# A nanobody against the acidic face of GcvH

A lone arginine stands among aspartates and glutamates at this site on the glycine cleavage system protein GcvH, from a Planctomycetota bacterium. The binder is a 114-residue nanobody (VHH), and each variant is made from the best design so far and compared with it. All structures and binding changes come from a computational model, not from measurement.

Target sequence: MAETRYTEKHEWARLEDDGLVTCGITQHAVDELNDLTFLDYRVAAGDTVEQGQVFGEIDSVKATSELFAPVSGTVEEINERFTSEDELPAINASPQGEGWMIKIKPSDASQHGALLDEAAYEAHCG

Starting nanobody: QVQLVESGGGLVQVGGSLRLSCVVSGSISRRYVLGWYRQAPGKRREMVADITYRGKAYYAGSVKGRFTISRDNAKKTSYLQMNNVKPEDTGVYYCRLIQRSQYWGQGTQVTVSS

Computed backbone of the complex, before any changes:
């Protein structure tokens, strides 16, 4: 069963039925950033990441934010769509759907379940 | 086609300094991240530093405070300033470029001697 959990840094992490963790930024993050203008990936498929490692940097008209890996593992895929600046509005339109950014094959199965559930994340946002 | 050419490697005394350069050539259609990795004899290739297109730098813990990565986007060049070098900094240093795909340079040897 797919389950979505959250970081305090406004990333979502959906544990898929095949065991991959799909990640992106939340609607809350998109609302705070407004129009996105660029996404720098620091990782490619095959790279290892540690939980809390910055996997990329995203720019908007208002600010630049770091993107944090929600779980440790091997990067299975980046969303190559967003290496093109003209595709970034899809993140604004559907941040937790078509706006997914990376997929991680987790190396520590306990990390996802320790992330914030939806209620805890909503409380974190206030 | 993208090519990466490292230069500036060589022999340096413990506690000394060395500056590596990586020049990017070829067709580049997107902004990119530039990084430096190293491989010591008998060890796995490890990340040393990388720097995003807008200039945010990231460092491995073993080099933080001693090495500085920078870039000049107009020249398509990354620099790694290595200060207060230690014997464990010895290895082949590789430039890496990430955009849609990833690219590696051929490497430049750095040897730290006492």
């Amino acid at each position: 069963m797919a389950e979505t959990r959250y970081t305090e840094k406004h990333e979502w992490a959906r544990l898929e039925d095949d065991g991959l963790v799909t990640c992106g930024i939340t609607q809350h993050a998109v609302d705070e950033l407004n129009d996105l203008t660029f996404l720098d990936y620091r990782v490619a498929a095959g790279d290892t990441v540690e939980q809390g490692q910055v996997f990329g940097e995203i720019d908007s008209v208002k600010a630049t934010s770091e993107l944090f890996a929600p779980v440790s593992g091997t990067v299975e895929e980046i969303n190559e769509r967003f290496t093109s600046e003209d595709e970034l509005p899809a993140i604004n339109a559907s941040p937790q759907g078509e706006g997914w950014m990376i997929k991680i094959k987790p190396s520590d199965a306990s990390q996802h379940g320790a992330l914030l559930d939806e209620a805890a994340y909503e409380a974190h946002c206030g | 086609q993208v090519q990466l050419v490292e230069s500036g490697g060589g022999l340096v005394q413990v506690g000394g300094s060395l500056r590596l350069s990586c020049v990017v050539s070829g067709s580049i259609s997107r902004r990119y991240v530039l990084g430096w990795y190293r491989q010591a004899p008998g060890k796995r290739r490890e990340m040393v530093a990388d720097i995003t297109y807008r200039g945010k730098a990231y460092y491995a813990g073993s080099v933080k405070g001693r090495f500085t990565i920078s870039r000049d986007n107009a020249k398509k060049t990354s620099y790694l300033q290595m200060n207060n070098v230690k014997p464990e900094d010895t290895g082949v240093y590789y430039c890496r470029l990430i955009q849609r795909s990833q690219y590696w340079g051929q490497g430049t040897q750095v040897t730290v001697s006492s």

Numbering is sequential along each chain and follows no antibody scheme. In the starting model, the target's arginine, Arg42, forms a salt bridge with binder Asp50. The rest of CDR2 meets target Asp40, Val54, Glu57, Asp59 and Glu66. CDR1 lies against target Phe38, Asp40, Thr83 and Ser84, while CDR3 reaches target Val43, Asp47 and Thr83.

## CDR2 and the surface around target Arg42

The first variant is p.Tyr58His + p.Arg96Tyr. Binder Tyr58 rests against target Arg42, Val54 and Glu66 and hydrogen-bonds to Glu66, while binder Arg96 forms a salt bridge with target Asp47. The prediction classes this mutant as strongly affinity-reducing. The model cannot place it reliably, so its contacts are unknown. Shrinking the ring and removing the charge are both plausible causes, and the pair does not separate them.

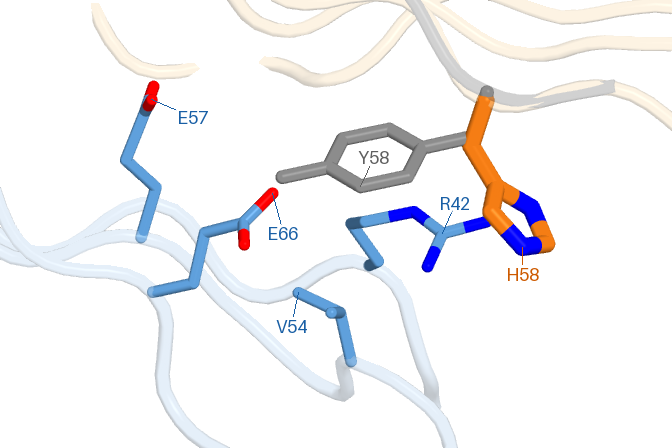
Binder p.Tyr58His laid onto the earlier design's pose, with the old side chain gray, the new one orange, and target Arg42, Val54, Glu57 and Glu66 blue. In every panel, a dashed line is a polar contact in that particular model; some don't hold up in repeat predictions, and the text doesn't count them.

In p.Arg30Glu + p.Tyr58Gly, the same tyrosine changes along with binder Arg30, which touches target Ser84 and hydrogen-bonds to the backbone of Thr83. For this variant, the interface is predicted to bind far worse, and no dependable binding mode emerges. Glycine removes the ring entirely, and glutamate brings negative charge toward an acidic surface. Either could be responsible.

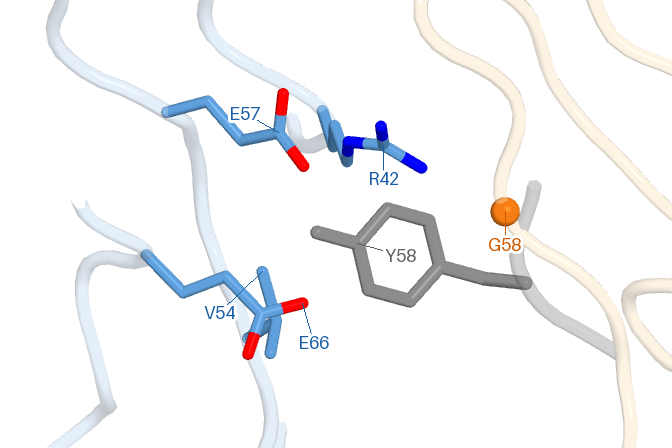
Binder p.Tyr58Gly beside target Arg42, Val54, Glu57 and Glu66.

The pair p.Lys56Asn + p.Ile98Lys replaces a lysine lying against target Glu57 and an isoleucine lying against target Val43. After these substitutions, the computed affinity is much lower, and the nanobody's position is uncertain. Putting a charge into a hydrophobic contact may be costly, as may withdrawing lysine from an acidic neighbour.

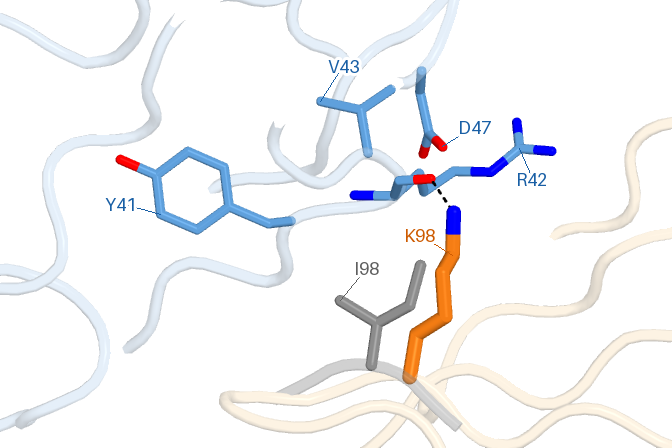
Binder p.Ile98Lys with target Tyr41, Arg42, Val43 and Asp47.

On its own, p.Tyr58Asn exchanges the ring that covers target Arg42, Val54 and Glu66 for a short amide. The model rates it as sharply affinity-reducing and settles on no clear complex. Asparagine can form hydrogen bonds, but it probably lacks the reach and flat surface that tyrosine uses here.

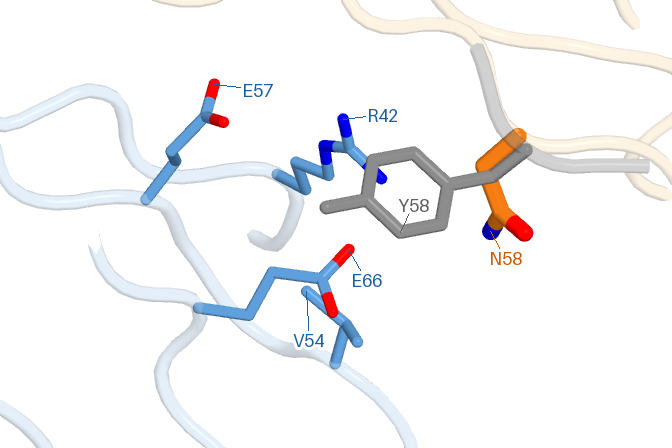
Binder p.Tyr58Asn near target Arg42, Val54, Glu57 and Glu66.

With p.Tyr58Trp, a larger aromatic group faces the same target patch. This interface is expected to bind far worse, again without a trustworthy placement. Aromatic character alone seems insufficient: the indole has a different outline and holds its hydrogen-bond donor in a different place.

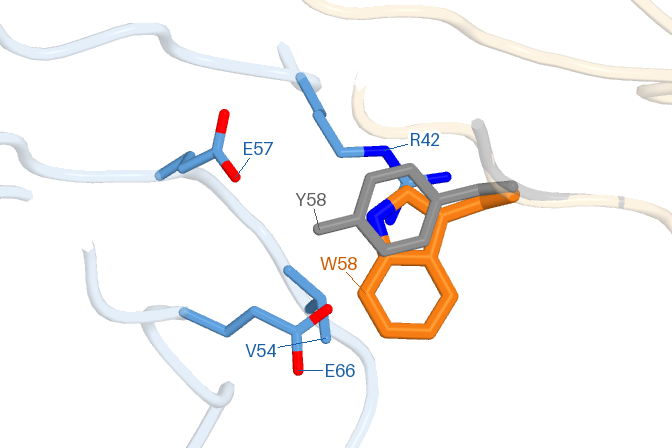
Binder p.Tyr58Trp laid onto the earlier design's pose, with target Arg42, Val54, Glu57 and Glu66.

Elsewhere in CDR2, p.Arg54Gly removes a side chain that lies against target Asp59 and forms a salt bridge with it. After this substitution, predicted affinity is much lower. No reliable contacts can be read, but the lost charge pair is a likely cause, and glycine may also loosen the loop. The starting nanobody remains the best design so far.

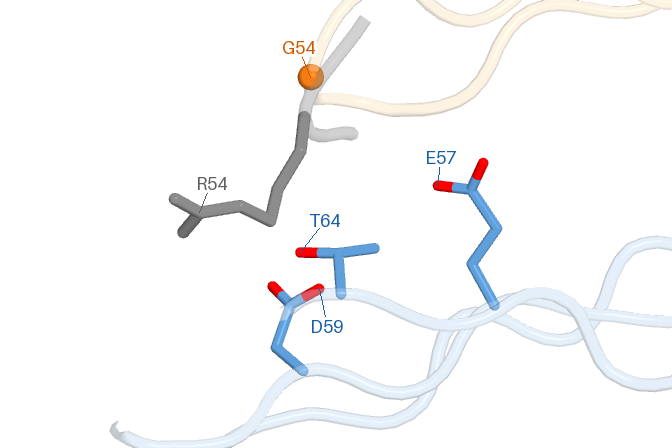
Binder p.Arg54Gly with target Glu57, Asp59 and Thr64.

## CDR3 at the target helix, with positions in CDR1 and CDR2

The variant p.Gln99His + p.Ser101Lys alters CDR3, where Gln99 only grazes target Ile78 and Thr83 and Ser101 has no lasting contact. It is classed as affinity-enhancing in the prediction, and both substitutions are carried forward. Binder His99 now sits against target Thr83, and binder Arg100 gains a salt bridge to target Glu80. Lys101 makes no steady contact, though its charge may suit the acidic surroundings. Closer packing could also contribute, so neither substitution can take sole credit.

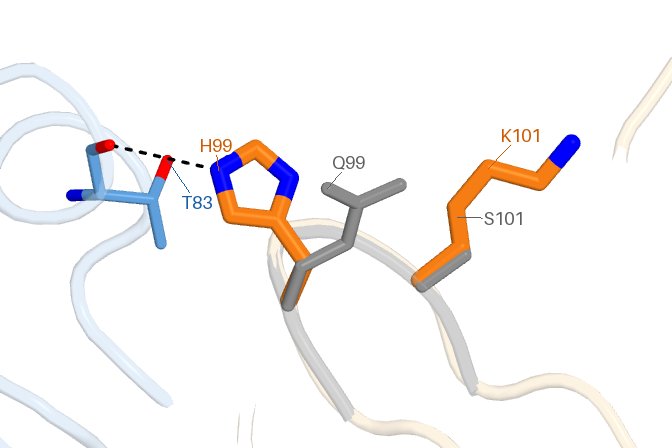
Binder p.Gln99His + p.Ser101Lys with target Thr83.

The substitution p.Tyr58Phe removes just the hydroxyl from the binder ring that contacts target Arg42, Val54 and Glu66. For this variant, the modelled interface binds far worse. Phe58 still covers Arg42 and Val54, but both the packing and the hydrogen bond with Glu66 disappear, as does the bridge from binder Arg100 to target Glu80. This suggests that the hydroxyl's bond to Glu66 helps set the position of the whole nanobody.

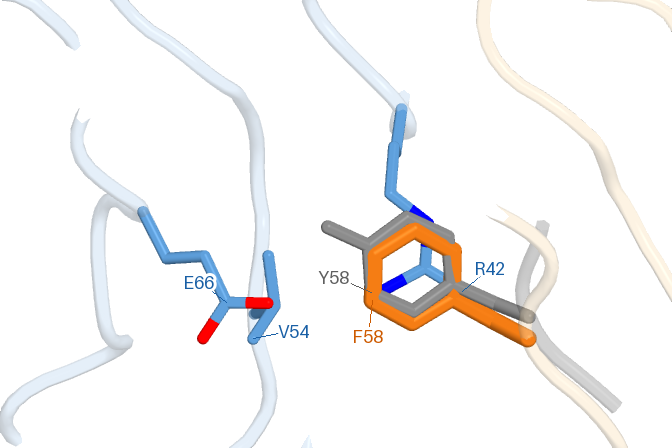
Binder p.Tyr58Phe beside target Arg42, Val54 and Glu66.

In CDR1, p.Leu34Met changes a residue with no persistent target contact. Afterwards, the predicted affinity is about the same, and leucine is retained. Methionine does not engage the target either, so this swap between hydrophobic side chains probably leaves the interface undisturbed.

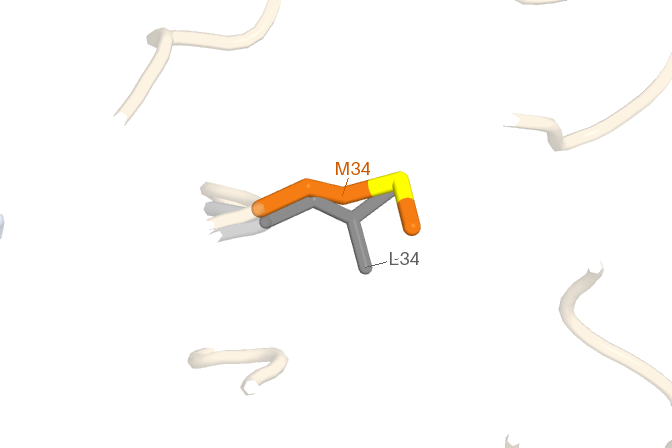
Binder p.Leu34Met, with no target residue close enough to be drawn.

Back in CDR3, p.Arg100Gly removes the arginine that rests on target Glu80 and pairs with its charge. The computed classification is affinity-enhancing, and Gly100 joins the best design so far. Glycine only brushes target Ala44, Ile78, Glu80 and Thr83, but binder Gln102 gains a hydrogen bond to the backbone of target Ala45. A small, flexible residue may let the loop settle more comfortably. The arginine's salt bridge appears dispensable, perhaps because it scarcely repays the cost of ordering a long side chain and displacing its water.

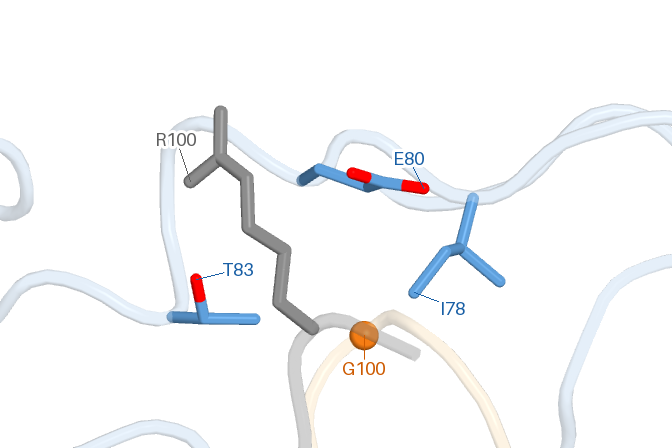
Binder p.Arg100Gly with target Ile78, Glu80 and Thr83.

## CDR2 along target Asp40, Glu57 and Glu66

In p.Lys56Arg + p.Gln102Ala, the old lysine lies against target Glu57, while the old glutamine touches target Ala44 and bonds to the Ala45 backbone. The interface is predicted to bind about as well as before, and the pair is not kept. Binder Arg56 forms a salt bridge with Glu57 and reaches Glu66, and binder Ile98 gains contact with target Tyr41. Ala102, however, loses the hydrogen bond and merely skims Ala44. Gains and losses may cancel, or both may be small.

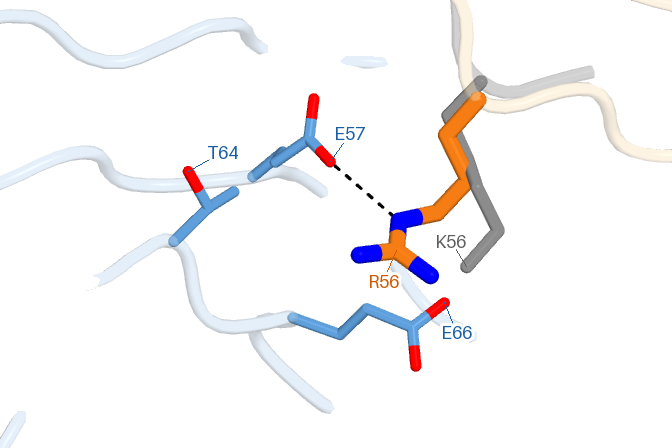
Binder p.Lys56Arg near target Glu57, Thr64 and Glu66.

The variant p.Thr52Tyr + p.Tyr58Asp changes binder Thr52, which touches and hydrogen-bonds to target Glu57, together with the tyrosine over target Arg42, Val54 and Glu66. After these substitutions, modelled affinity is much lower. Tyr52 contacts target Asp40, Arg42 and Glu57 without the hydrogen bond, Asp58 forms a salt bridge with Arg42, and binder Lys56 loses its packing against Glu57. The new charge pair apparently cannot make up for the lost ring contacts and bonds to the glutamates.

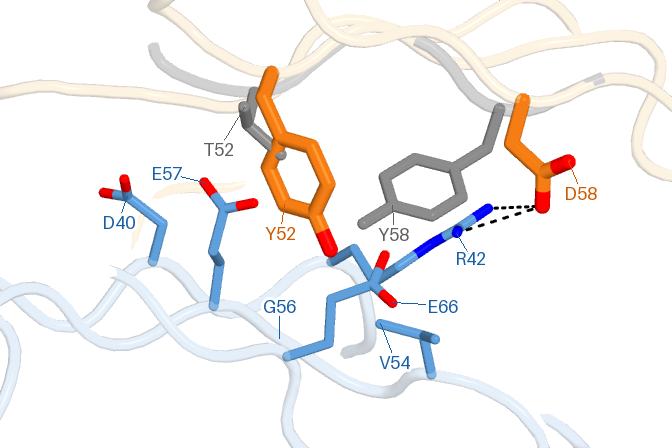
Binder p.Thr52Tyr + p.Tyr58Asp among target Asp40, Arg42, Val54, Glu57 and Glu66.

The pair p.Thr52Asn + p.Lys101Met replaces the threonine bonded to target Glu57 and a lysine that by now lightly touches target Glu80. The prediction marks it as strongly affinity-reducing and yields no convincing placement. Asparagine may not reproduce threonine's hydrogen-bond geometry, although the lost positive charge could also matter.

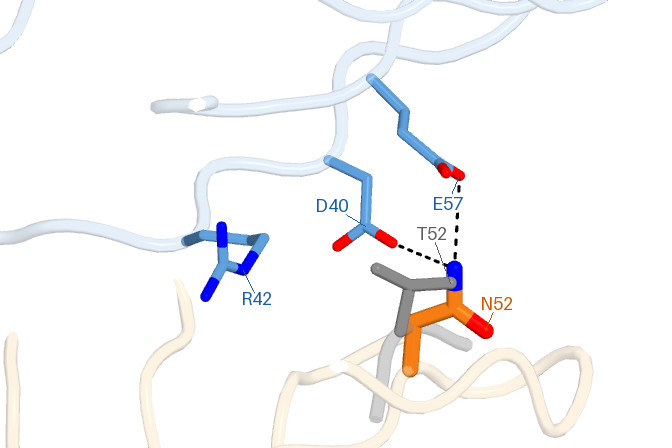
Binder p.Thr52Asn with target Asp40, Arg42 and Glu57.

Alone, p.Thr52Lys offers target Glu57 a positive charge in place of the threonine hydroxyl. For this variant, the interface is computed to bind far worse, and its arrangement is unresolved. Lysine is probably too long for this spot, and it could bring its charge close to target Arg42.

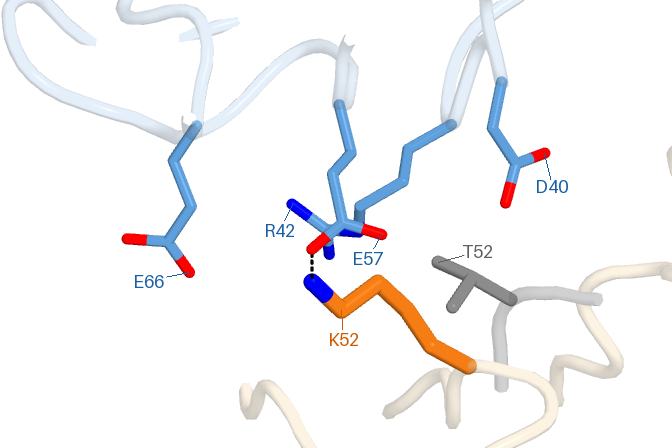
Binder p.Thr52Lys with target Asp40, Arg42, Glu57 and Glu66.

Next door, p.Tyr53Phe takes the hydroxyl off a residue whose backbone hydrogen-bonds to target Asp40. Expected affinity is essentially unchanged, and tyrosine stays. Phe53 makes the same backbone bond, which likely explains why this hydroxyl can be spared while that of binder Tyr58 cannot.

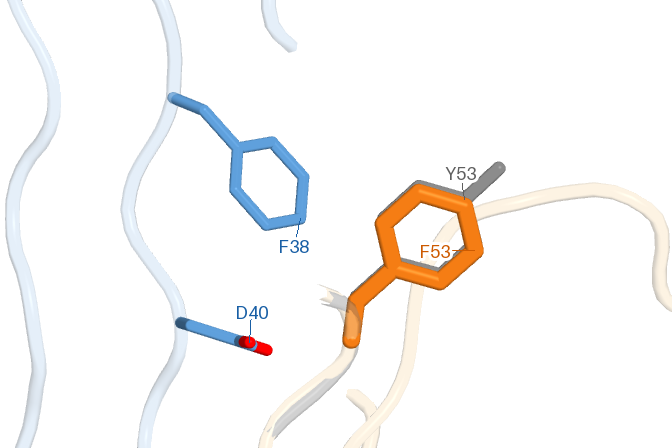
Binder p.Tyr53Phe beside target Phe38 and Asp40.

The variant p.Tyr58His + p.Arg96Pro revisits the tyrosine bonded to target Glu66 and the arginine paired with target Asp47. Its predicted class is strongly affinity-reducing, with no well-defined complex. The result fits the other replacements of Tyr58, but proline also removes a salt bridge and may distort the base of CDR3.

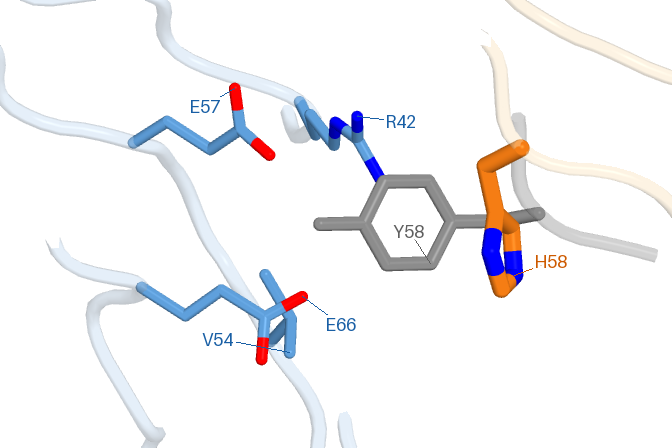
Binder p.Tyr58His near target Arg42, Val54, Glu57 and Glu66.

## CDR1 at target Phe38, and the edge of CDR2

The substitution p.Arg31Met replaces an arginine that leans on target Phe38 and, in the best design so far, forms a salt bridge with target Asp59. This interface is predicted to bind better, and Met31 is carried forward. It nestles against target Phe38, Leu39, Thr83, Ser84 and Glu85. Binder Arg30 gains contact with Phe38 and a salt bridge to Glu85, and binder Ile98 picks up target Tyr41, while binder Arg54 loses its packing against Asp59 but keeps the charge pair. A flexible, nonpolar side chain seems to fit well between the target's strand and helix.

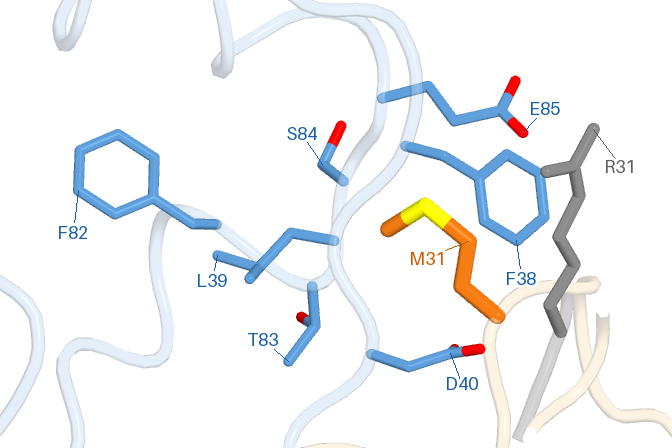
Binder p.Arg31Met among target Phe38, Leu39, Asp40, Phe82, Thr83, Ser84 and Glu85.

In CDR2, p.Lys56Tyr changes a lysine that now makes only glancing contact with target Glu57 and Glu66. After this substitution, predicted affinity is much lower, so lysine stays. Tyr56 finds no steady partner, and binder Tyr58 loses its packing against Glu66. The lysine's faint contacts do not explain so large a drop. Its charge may matter near the glutamates, or the ring may disturb how CDR2 sits.

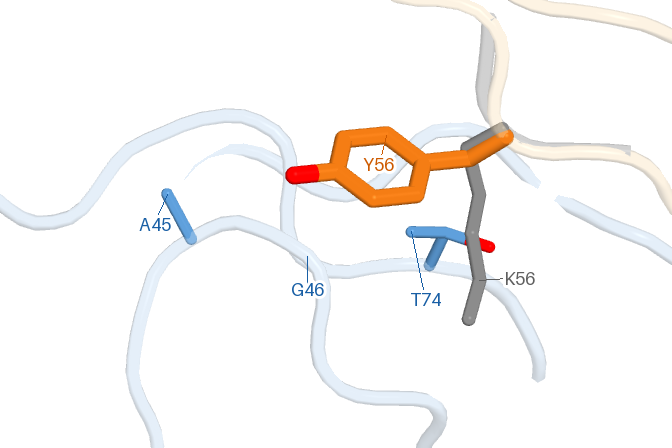
Binder p.Lys56Tyr, with the old binder laid onto the new pose and target Ala45, Gly46 and Thr74 drawn.

## The whole interface

The best design overall carries p.Arg31Met + p.Gln99His + p.Arg100Gly + p.Ser101Lys. It is predicted to bind far better than the starting nanobody, and its interface is modelled with confidence.

Final nanobody: QVQLVESGGGLVQVGGSLRLSCVVSGSISRMYVLGWYRQAPGKRREMVADITYRGKAYYAGSVKGRFTISRDNAKKTSYLQMNNVKPEDTGVYYCRLIHGKQYWGQGTQVTVSS

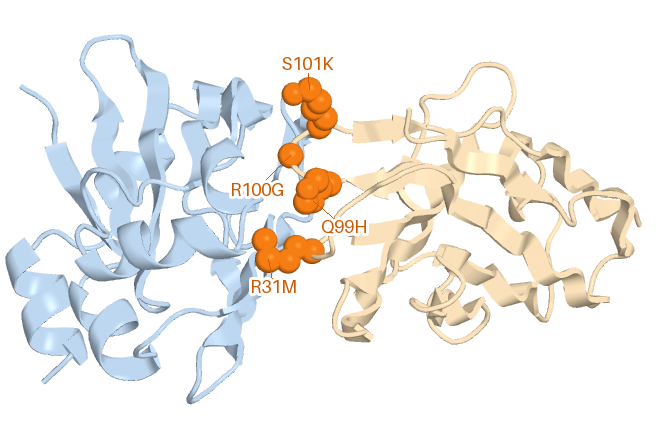
The final complex, with the target pale blue, the binder pale orange and the side chains that differ from the start as orange spheres.

The predictions favor keeping the binder's CDR2 as the anchor around target Arg42. Position 58 calls for tyrosine, with its ring on target Arg42 and Val54 and its hydroxyl toward Glu66. Position 52 suits a compact threonine bonded to target Glu57, position 54 an arginine facing target Asp59, and position 56 a positive side chain. The salt bridges from binder Asp50 to target Arg42 and from binder Arg96 to target Asp47 persist, as does the hydrophobic contact of binder Ile98 with target Val43, though no variant tests them in isolation.

The predicted gains lie in the other loops. They favor methionine at binder position 31, beside target Phe38 and Leu39, and glycine at 100, flanked by the jointly introduced His99 on target Thr83 and Lys101, which ends up paired with target Glu80. They argue against replacing binder Tyr58 even with another aromatic residue, lengthening Thr52, stripping Arg54 or putting tyrosine at 56. Although the site is acidic, the model favors positive charge only at particular positions, and at 31 and 100 it prefers an uncharged residue to a salt-bridging arginine.